Mutating a minibinder against a Clp R domain-containing protein

The target is a Clp R domain-containing protein from Candidatus Andersenbacteria.

Target sequence: MFSFWKKEKKTNKSESPKSSSSSTSLSWDQSAVKALAQAVSQAPVPSMMKQRVKQELSNAAEEAARKAGKTTVTAQHLMAGILSRLPENMRKKVEEAAKQGPKGLKKLQEELK

Starting binder sequence: DFHHLSPMGLAAMMTQIVKIRATYLYRKALKKHKERLKELGLEGASKEKKEEVFEEVANEVMDDHFKNN

Computed backbone of the complex, before any changes:
């Protein structure tokens, strides 16, 4: 009947670290929220991978904001976070292709397919 | 550096970089999936069993990648 109260005491004490604390601990600019959602939605990968990539990039963006001493995540912090999570060999390729703008990066992405 | 980009230009660049990284992870998972099916003798298995194996492999690839960066 009210057994959820007793069970929730055990589970609520944890405040599940999966669901609430890491991705919402800082406020986010609307531009950063929109850019992350758009980028993840357009990734050509299964939805189970999208969920994990989104969470990991959110964490990276918040880390970048915290290192800058900020309480709000901006689009620049999100970009810094995205770049910080690239393997070195991939980052070099991305930086070289990016000199040609988004079209250069699109070409690089096609080569990876 | 990307500090001089307009908000729209920055969003477009981020989108492409995220797509590149996600595609890289997905290709690693697909390659490892084929190898794992062969090792387990499951190349002729049902679609559902192959998908179960893929989810395990994809999580392994992502765990490896996220742990290191």
């Amino acid at each position: 009947m009210f057994s959820f109260w007793k069970k929730e005491k055990k589970t609520n004490k944890s405040e599940s670290p999966k669901s609430s604390s890491s991705s919402t601990s800082l406020s986010w600019d609307q531009s950063a929220v929109k850019a992350l959602a758009q980028a993840v939605s357009q990734a050509p990968v299964p939805s189970m991978m999208k969920q994990r990539v989104k969470q990991e990039l959110s964490n990276a963006a918040e880390e970048a904001a915290r290192k800058a001493g900020k309480t709000t995540v901006t689009a620049q912090h999100l970009m810094a976070g995205i770049l910080s999570r690239l393997p070195e060999n991939m980052r070099k390729k991305v930086e070289e292709a990016a000199k040609q703008g988004p079209k250069g990066l699109k070409k690089l992405q096609e080569e990876l397919k | 550096d990307f500090h001089h980009l307009s908000p729209m230009g920055l969003a477009a660049m981020m989108t492409q970089i995220v797509k590149i990284r996600a595609t890289y992870l997905y290709r690693k998972a697909l390659k490892k999936h084929k190898e794992r099916l062969k090792e387990l003798g499951l190349e002729g298995a049902s679609k559902e069993k192959k998908e179960e194996v893929f989810e395990e492999v994809a999580n392994e690839v992502m765990d490896d990648h996220f742990k290191n960066n």

All structures here are predicted, and every verdict on binding is computed from them rather than measured.

1. The binder mutations M14S, K19R and A22R are together expected to hurt binding severely, so the starting design remains the running best. In the binder's first helix, M14 lies against target L78, M79 and I82, which serine hardly reaches. R19 likewise loosens its hold on target Q42, P44 and Q109, while R22 trades target V45 for W5 and P44, hydrogen bonding to the P44 backbone. Lost hydrophobic packing is a plausible cost, but no mutation is isolated.

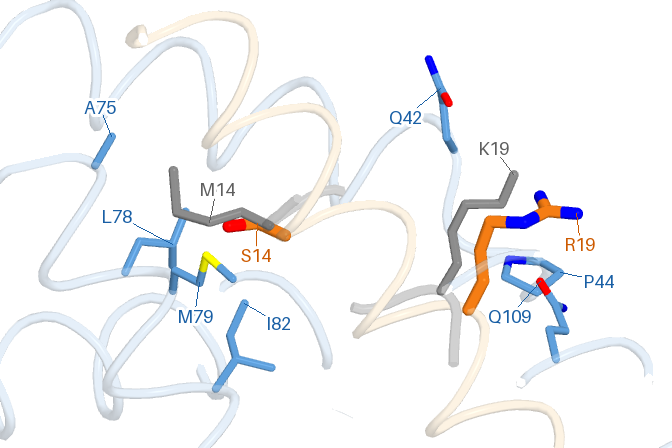
M14S and K19R near target Q42, P44, L78, M79, I82 and Q109, with old side chains gray, new ones orange and target residues blue. Here and below, any dashes link polar atoms that lie close in one sampled model; the description keeps to bonds found in a majority of the models.

2. V18L is expected to hurt, and is not kept. Valine in the first helix sits among target A39, L57 and I82. Leucine retains A39 and L57 but exchanges I82 for V40, and binder A22 slips off target V45. Both side chains are hydrophobic, so shape may be the issue, though the contacts do not settle it.

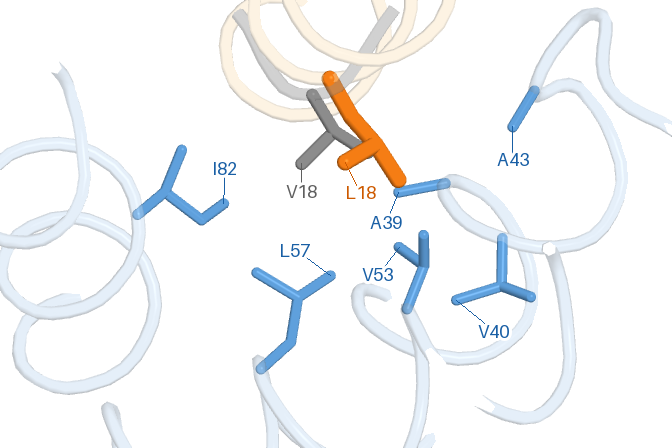
V18L among target A39, V40, L57 and I82.

3. With A11I, predicted binding is essentially unchanged, and the running best stands. Alanine only grazes target A35, whereas isoleucine rests against it, as does binder M14 in this mutant. Binder A22 loses target V45. A little more nonpolar contact here appears to bring no net benefit.

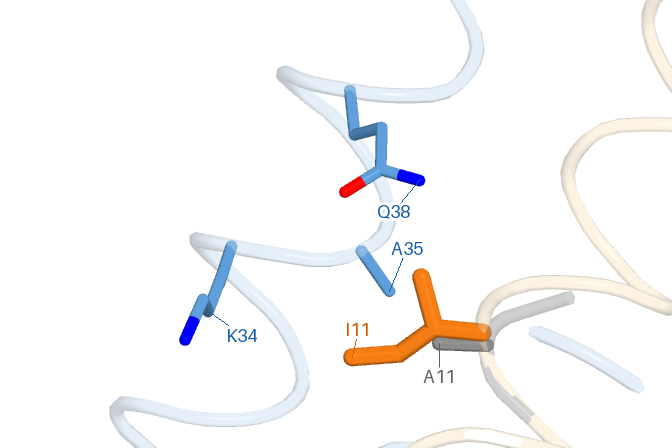
A11I beside target K34, A35 and Q38.

4. Combining Q16M, A22V and L25P is expected to hurt, and the mutant is dropped. M16 keeps target L105 but loses K106, while V22 adds target P44 and V53 to its contact with V45. Position 25 has little contact either way, but proline lacks the backbone NH that a helix needs. It may disturb the first helix, which would fit the lost hydrogen bond from binder T23 to target Q109.

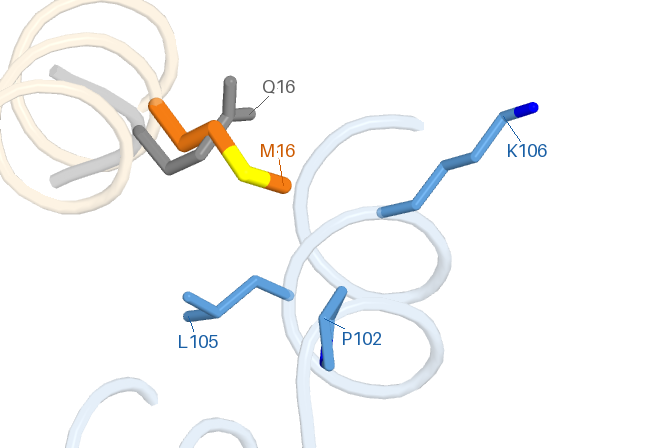
Q16M near target P102, L105 and K106.

5. A58L is expected to make little difference and is not adopted. In the second helix, leucine touches the same target residues as alanine, M48 and M49. Binder M62 gives up both and meets target V53, while binder F54 leaves target P46. The extra bulk seems to redistribute packing without improving it.

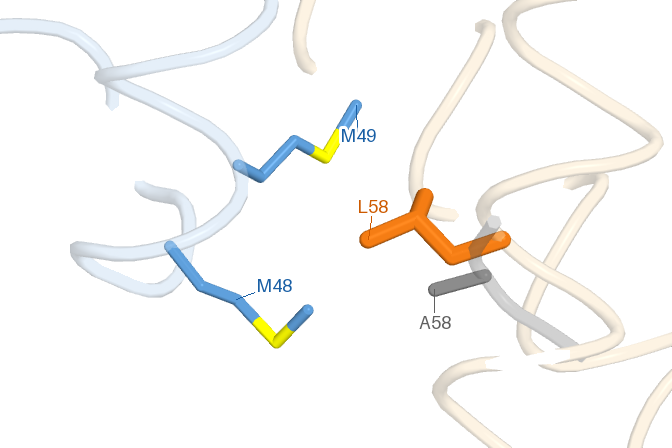
A58L against target M48 and M49.

6. The mutant carrying L10W, N59F and N69W is expected to hurt binding greatly and is discarded. W10 occupies leucine's site on target A75, Q76 and M79, and terminal W69 stays on target R85. F59 replaces a hydrogen bond to target R52 with simple packing, and binder A58 and M62 both lose target M48. Three large rings reach no new partners and may crowd their neighbors, though their separate effects are unknown.

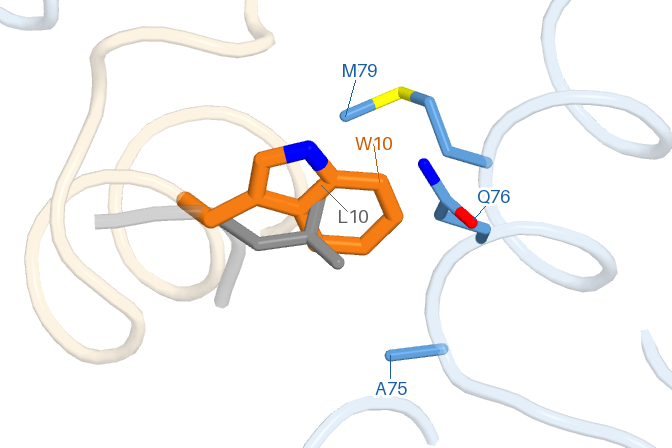
L10W beside target A75, Q76 and M79.

7. Together, I17W, Y24M and M62W are expected to hurt badly, and none is retained. In the running best, I17 nestles among target M79, I82, L86, V94 and L105. Binder Y24 meets target M90, and binder M62 meets target M48, M49 and R52. The mutant cannot be placed reliably on the target, so its new contacts are unknown. Tryptophan may be too large for the enclosed site at 17, but the other mutations could also be responsible.

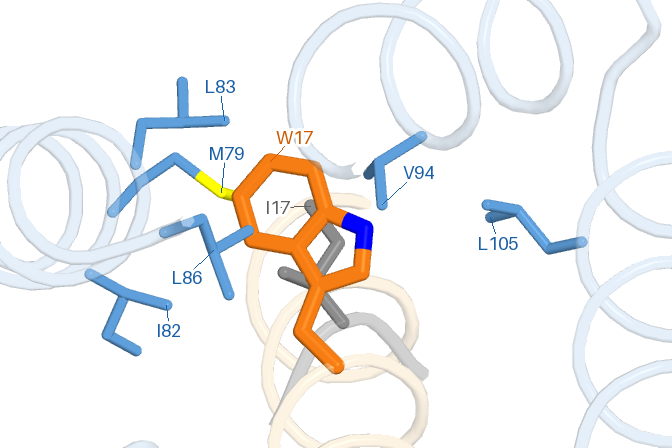
I17W with target M79, I82, L86, V94 and L105.

8. F2Y, K19R and F54E are expected to hurt considerably, leaving the running best in place. In the opening loop, Y2 keeps target M79 and L83 but loses A98. R19 hydrogen bonds to the target's Q42 backbone and leaves Q109. In the second helix, E54 has no lasting contact where phenylalanine covered target P46. Putting a charge in place of that nonpolar ring is one likely cost.

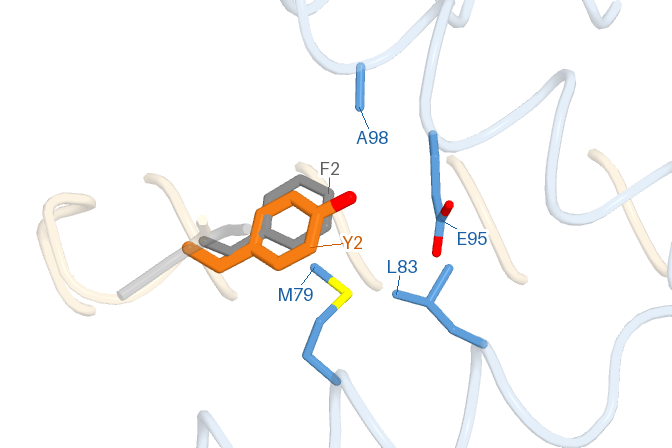
F2Y near target M79, L83, E95 and A98.

9. On its own, F54T is expected to hurt severely, so phenylalanine stays. The original ring rests on target P46, and with threonine the model finds no dependable binding arrangement. Aromatic rings stack well on proline, and this one may also brace the binder's helices. A small polar side chain would do either job poorly, a reading that also fits F54E.

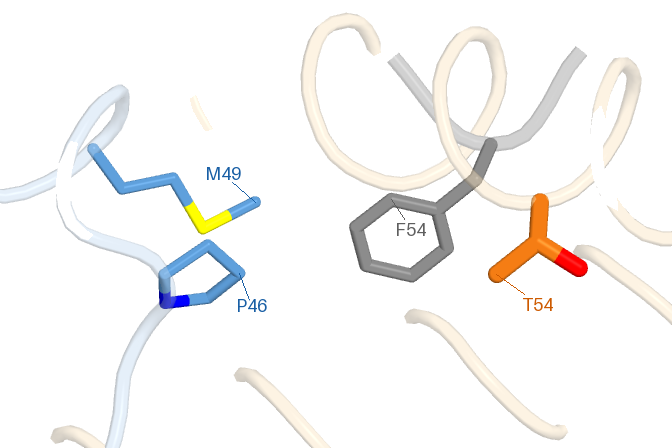
F54T beside target P46 and M49.

10. The combination H3E, M13I and N59S is expected to hurt and is set aside. Position 3 only skims target Q76 in either form. M13 spans target A98, G101, P102 and L105, whereas isoleucine keeps only L105 and adds M79. S59 loses the hydrogen bond to target R52. Methionine's long, flexible chain may suit its shallow patch better than a branched one, although this mutant cannot establish that.

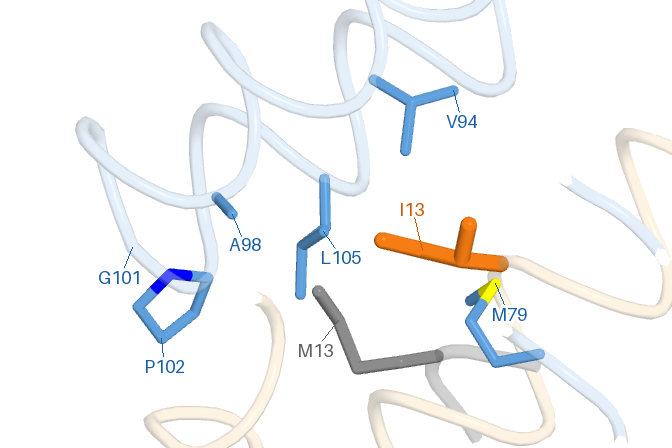
M13I among target M79, A98, G101, P102 and L105.

11. Y26F should leave binding about the same, according to the prediction, and tyrosine is retained. Both rings lie against target V45, P46 and M49. Since the mutation removes only the hydroxyl, the ring appears to supply the useful contact.

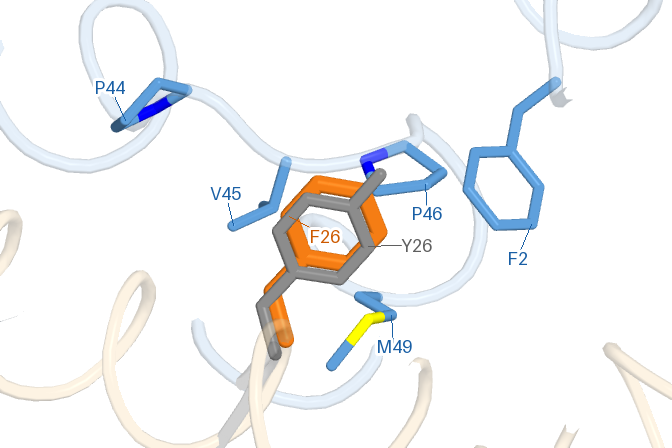
Y26F against target V45, P46 and M49.

12. L10K, M13N and M62A are jointly expected to hurt, and are not carried forward. K10 loses target A75 and Q76 and scarcely reaches M79. N13 retains only target L105, and A62 withdraws from target M48 and M49 and only brushes R52. Each mutation removes a sizable hydrophobic side chain from the interface, which probably outweighs the contacts gained elsewhere.

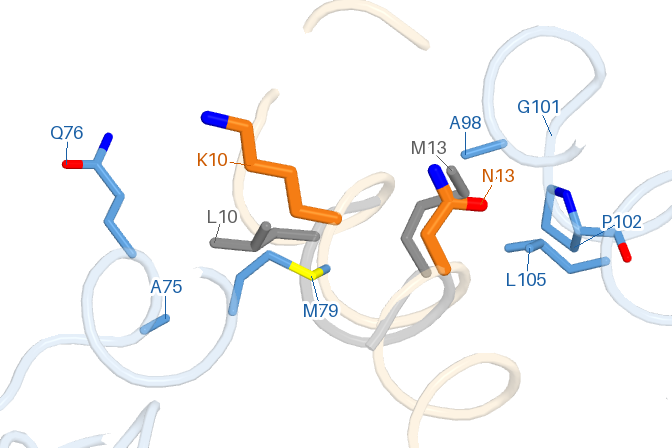
M13N and L10K near target A75, Q76, M79, A98, P102 and L105.

13. For V18F, R27K and N69S, the expected effect is roughly neutral, and the running best is unchanged. F18 keeps target A39, L57 and I82 and adds V40, A43, V53 and K54. K27 hydrogen bonds to the target backbone at K113 as well as L112, while S69 lets go of target R85. The site at 18 apparently has room for a ring, so size alone is unlikely to explain the V18L result.

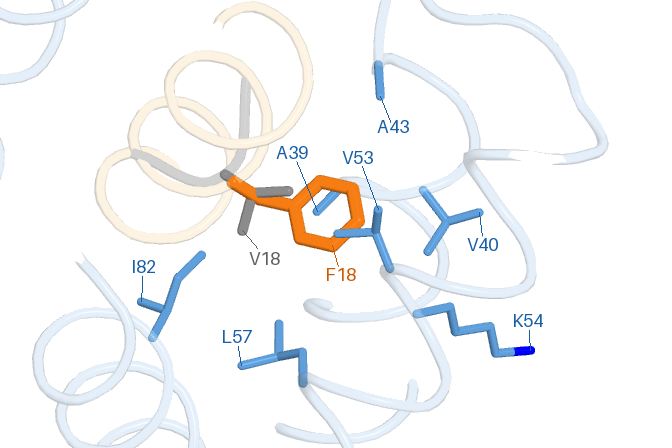
V18F among target A39, V40, A43, V53, K54, L57 and I82.

14. Y26H is expected neither to help nor to hurt appreciably, and is not adopted. Histidine stays on target V45 and P46, loses M49 and gains a hydrogen bond to the P44 backbone. Along with Y26F, this suggests that several flat rings can serve here.

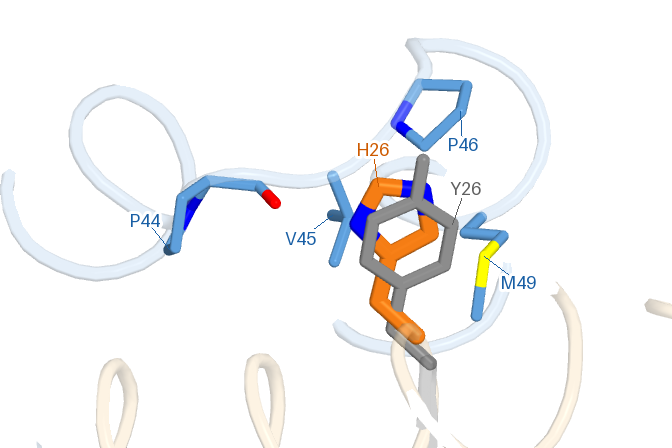
Y26H near target P44, V45, P46 and M49.

15. H3S is expected to help, and this mutant becomes the running best. Histidine in the opening loop makes only glancing contact with target Q76, and serine has no steady partner. Elsewhere, binder V18 gains target V40 and binder R21 hydrogen bonds to the target's I82 backbone, while binder N59 and F66 lose their hold on target R52. These shifts do not clearly explain the improvement.

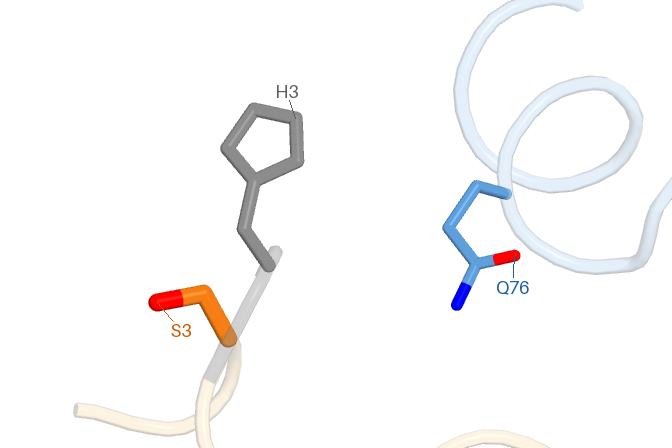
H3S near target Q76.

16. Adding I20V, R21Q and E48K is expected to help further, and all three join H3S in the running best. V20 keeps target L105, L108 and Q109 but loses L112. Like arginine, Q21 touches target L86, but it leaves L57 and moves its hydrogen bond from the I82 backbone to that of R85. Binder position 48 stays clear of the target. Shorter side chains may seat the first helix more comfortably, though no single mutation can be credited.

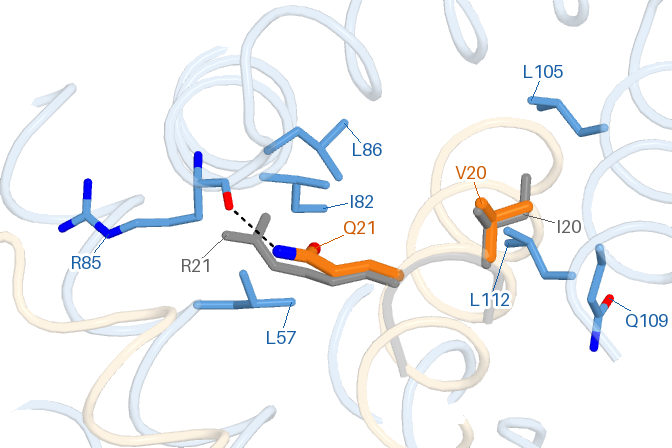
I20V and R21Q near target L57, I82, R85, L86, L105, Q109 and L112.

17. D1N, A11R and H65F are expected to help as a group, giving a new running best. N1 removes a negative charge that sat near target E95. Where alanine hardly reached target A35, R11 lies along K34, A35 and Q38 and hydrogen bonds to Q38, as binder T15 now does too. F65 gives up a hydrogen bond to the target's R85 backbone but adds M90 to its contact with P87. Reduced repulsion, new hydrogen bonds and wider nonpolar packing could each contribute.

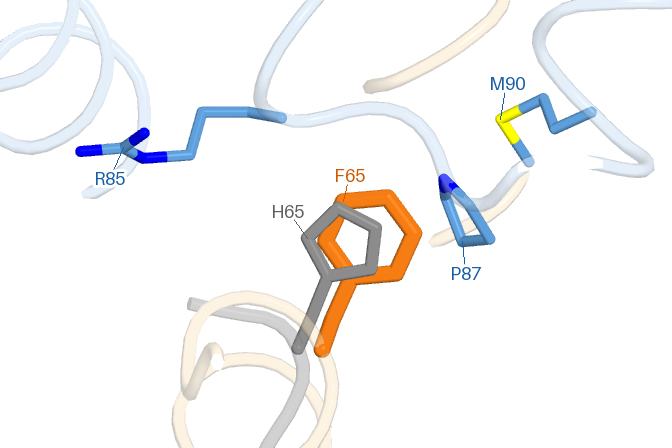
H65F beside target R85, P87 and M90.

18. Little change is expected from H4N, Q21I and E35K, so the running best is kept. Binder positions 4 and 35 have no stable target contact before or after. I21 stays on target L86 but cannot form glutamine's hydrogen bond to the R85 backbone, and binder I17 and V18 lose target I82. That hydrogen bond seems dispensable, at least in this combination.

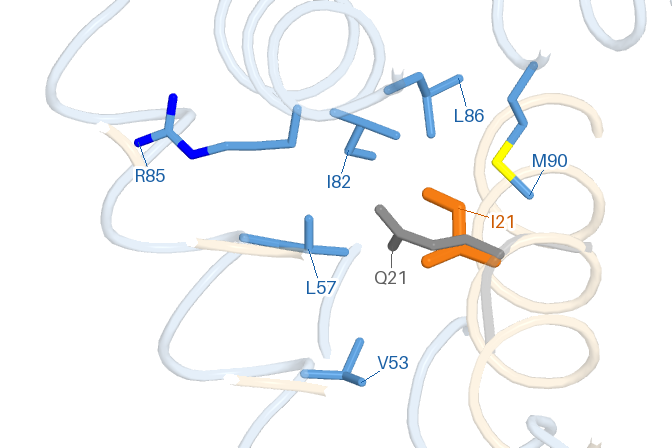
Q21I near target I82, R85 and L86.

19. R11Q, V18P and D63E are expected to hurt heavily, and the mutant is discarded. Q11 only skirts target S31, A35 and Q38, and binder positions 11 and 15 both lose their hydrogen bonds to Q38. E63 fails to keep aspartate's salt bridge with target R52. P18 retains target A39, L57 and I82, but a proline in mid-helix may strain the backbone. Any of these could contribute.

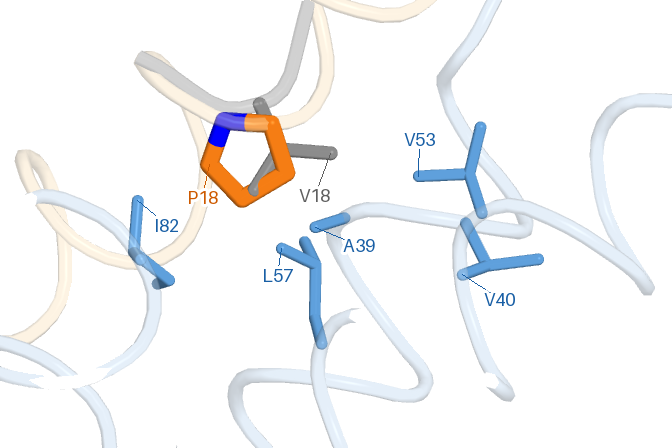
V18P among target A39, L57 and I82.

The best design overall is mutant 17, which carries D1N, H3S, A11R, I20V, R21Q, E48K and H65F. It is predicted to bind far better than the starting design, and its interface is modelled with confidence.

Final binder sequence: NFSHLSPMGLRAMMTQIVKVQATYLYRKALKKHKERLKELGLEGASKKKKEEVFEEVANEVMDDFFKNN

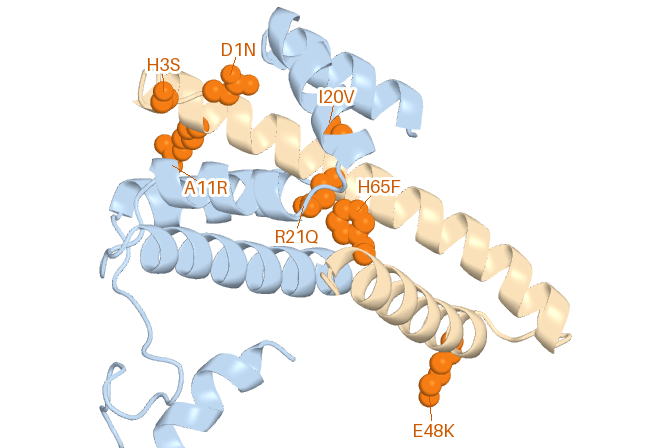
The whole final complex, with the target pale blue, the binder pale orange and side chains that differ from the start shown as orange spheres.

Against this target, the predictions favor a hydrophobic face on the binder's first helix. Binder L10, M13, M14, I17, V18 and V20, joined by F2 from the loop, cover a surface that includes target L57, M79, I82, V94 and L105. Position 26 accepts tyrosine, phenylalanine or histidine against target V45 and P46. In the second helix, F54 on target P46 has the clearest support from a single mutation, while binder A58 and M62 cover target M48 and M49.

Around these patches, the favored design uses polar side chains. Binder R11 and T15 hydrogen bond to target Q38, binder T23 to target Q109, and binder R27 to the target's L112 backbone, while binder D63 pairs with target R52. Serine is favored over histidine at position 3. An uncharged residue at 1, glutamine at 21 and phenylalanine at 65 also belong to improved mutants, though each arrives with other mutations.

The predictions argue against a small polar residue at 54 and leucine at 18. With less certainty, because the mutations come in groups, they disfavor proline within the first helix, tryptophan at 10, 17 or 62, and polar or small replacements at 10, 13, 14 and 62. Added bulk alone, as in A11I and A58L, brings no predicted gain.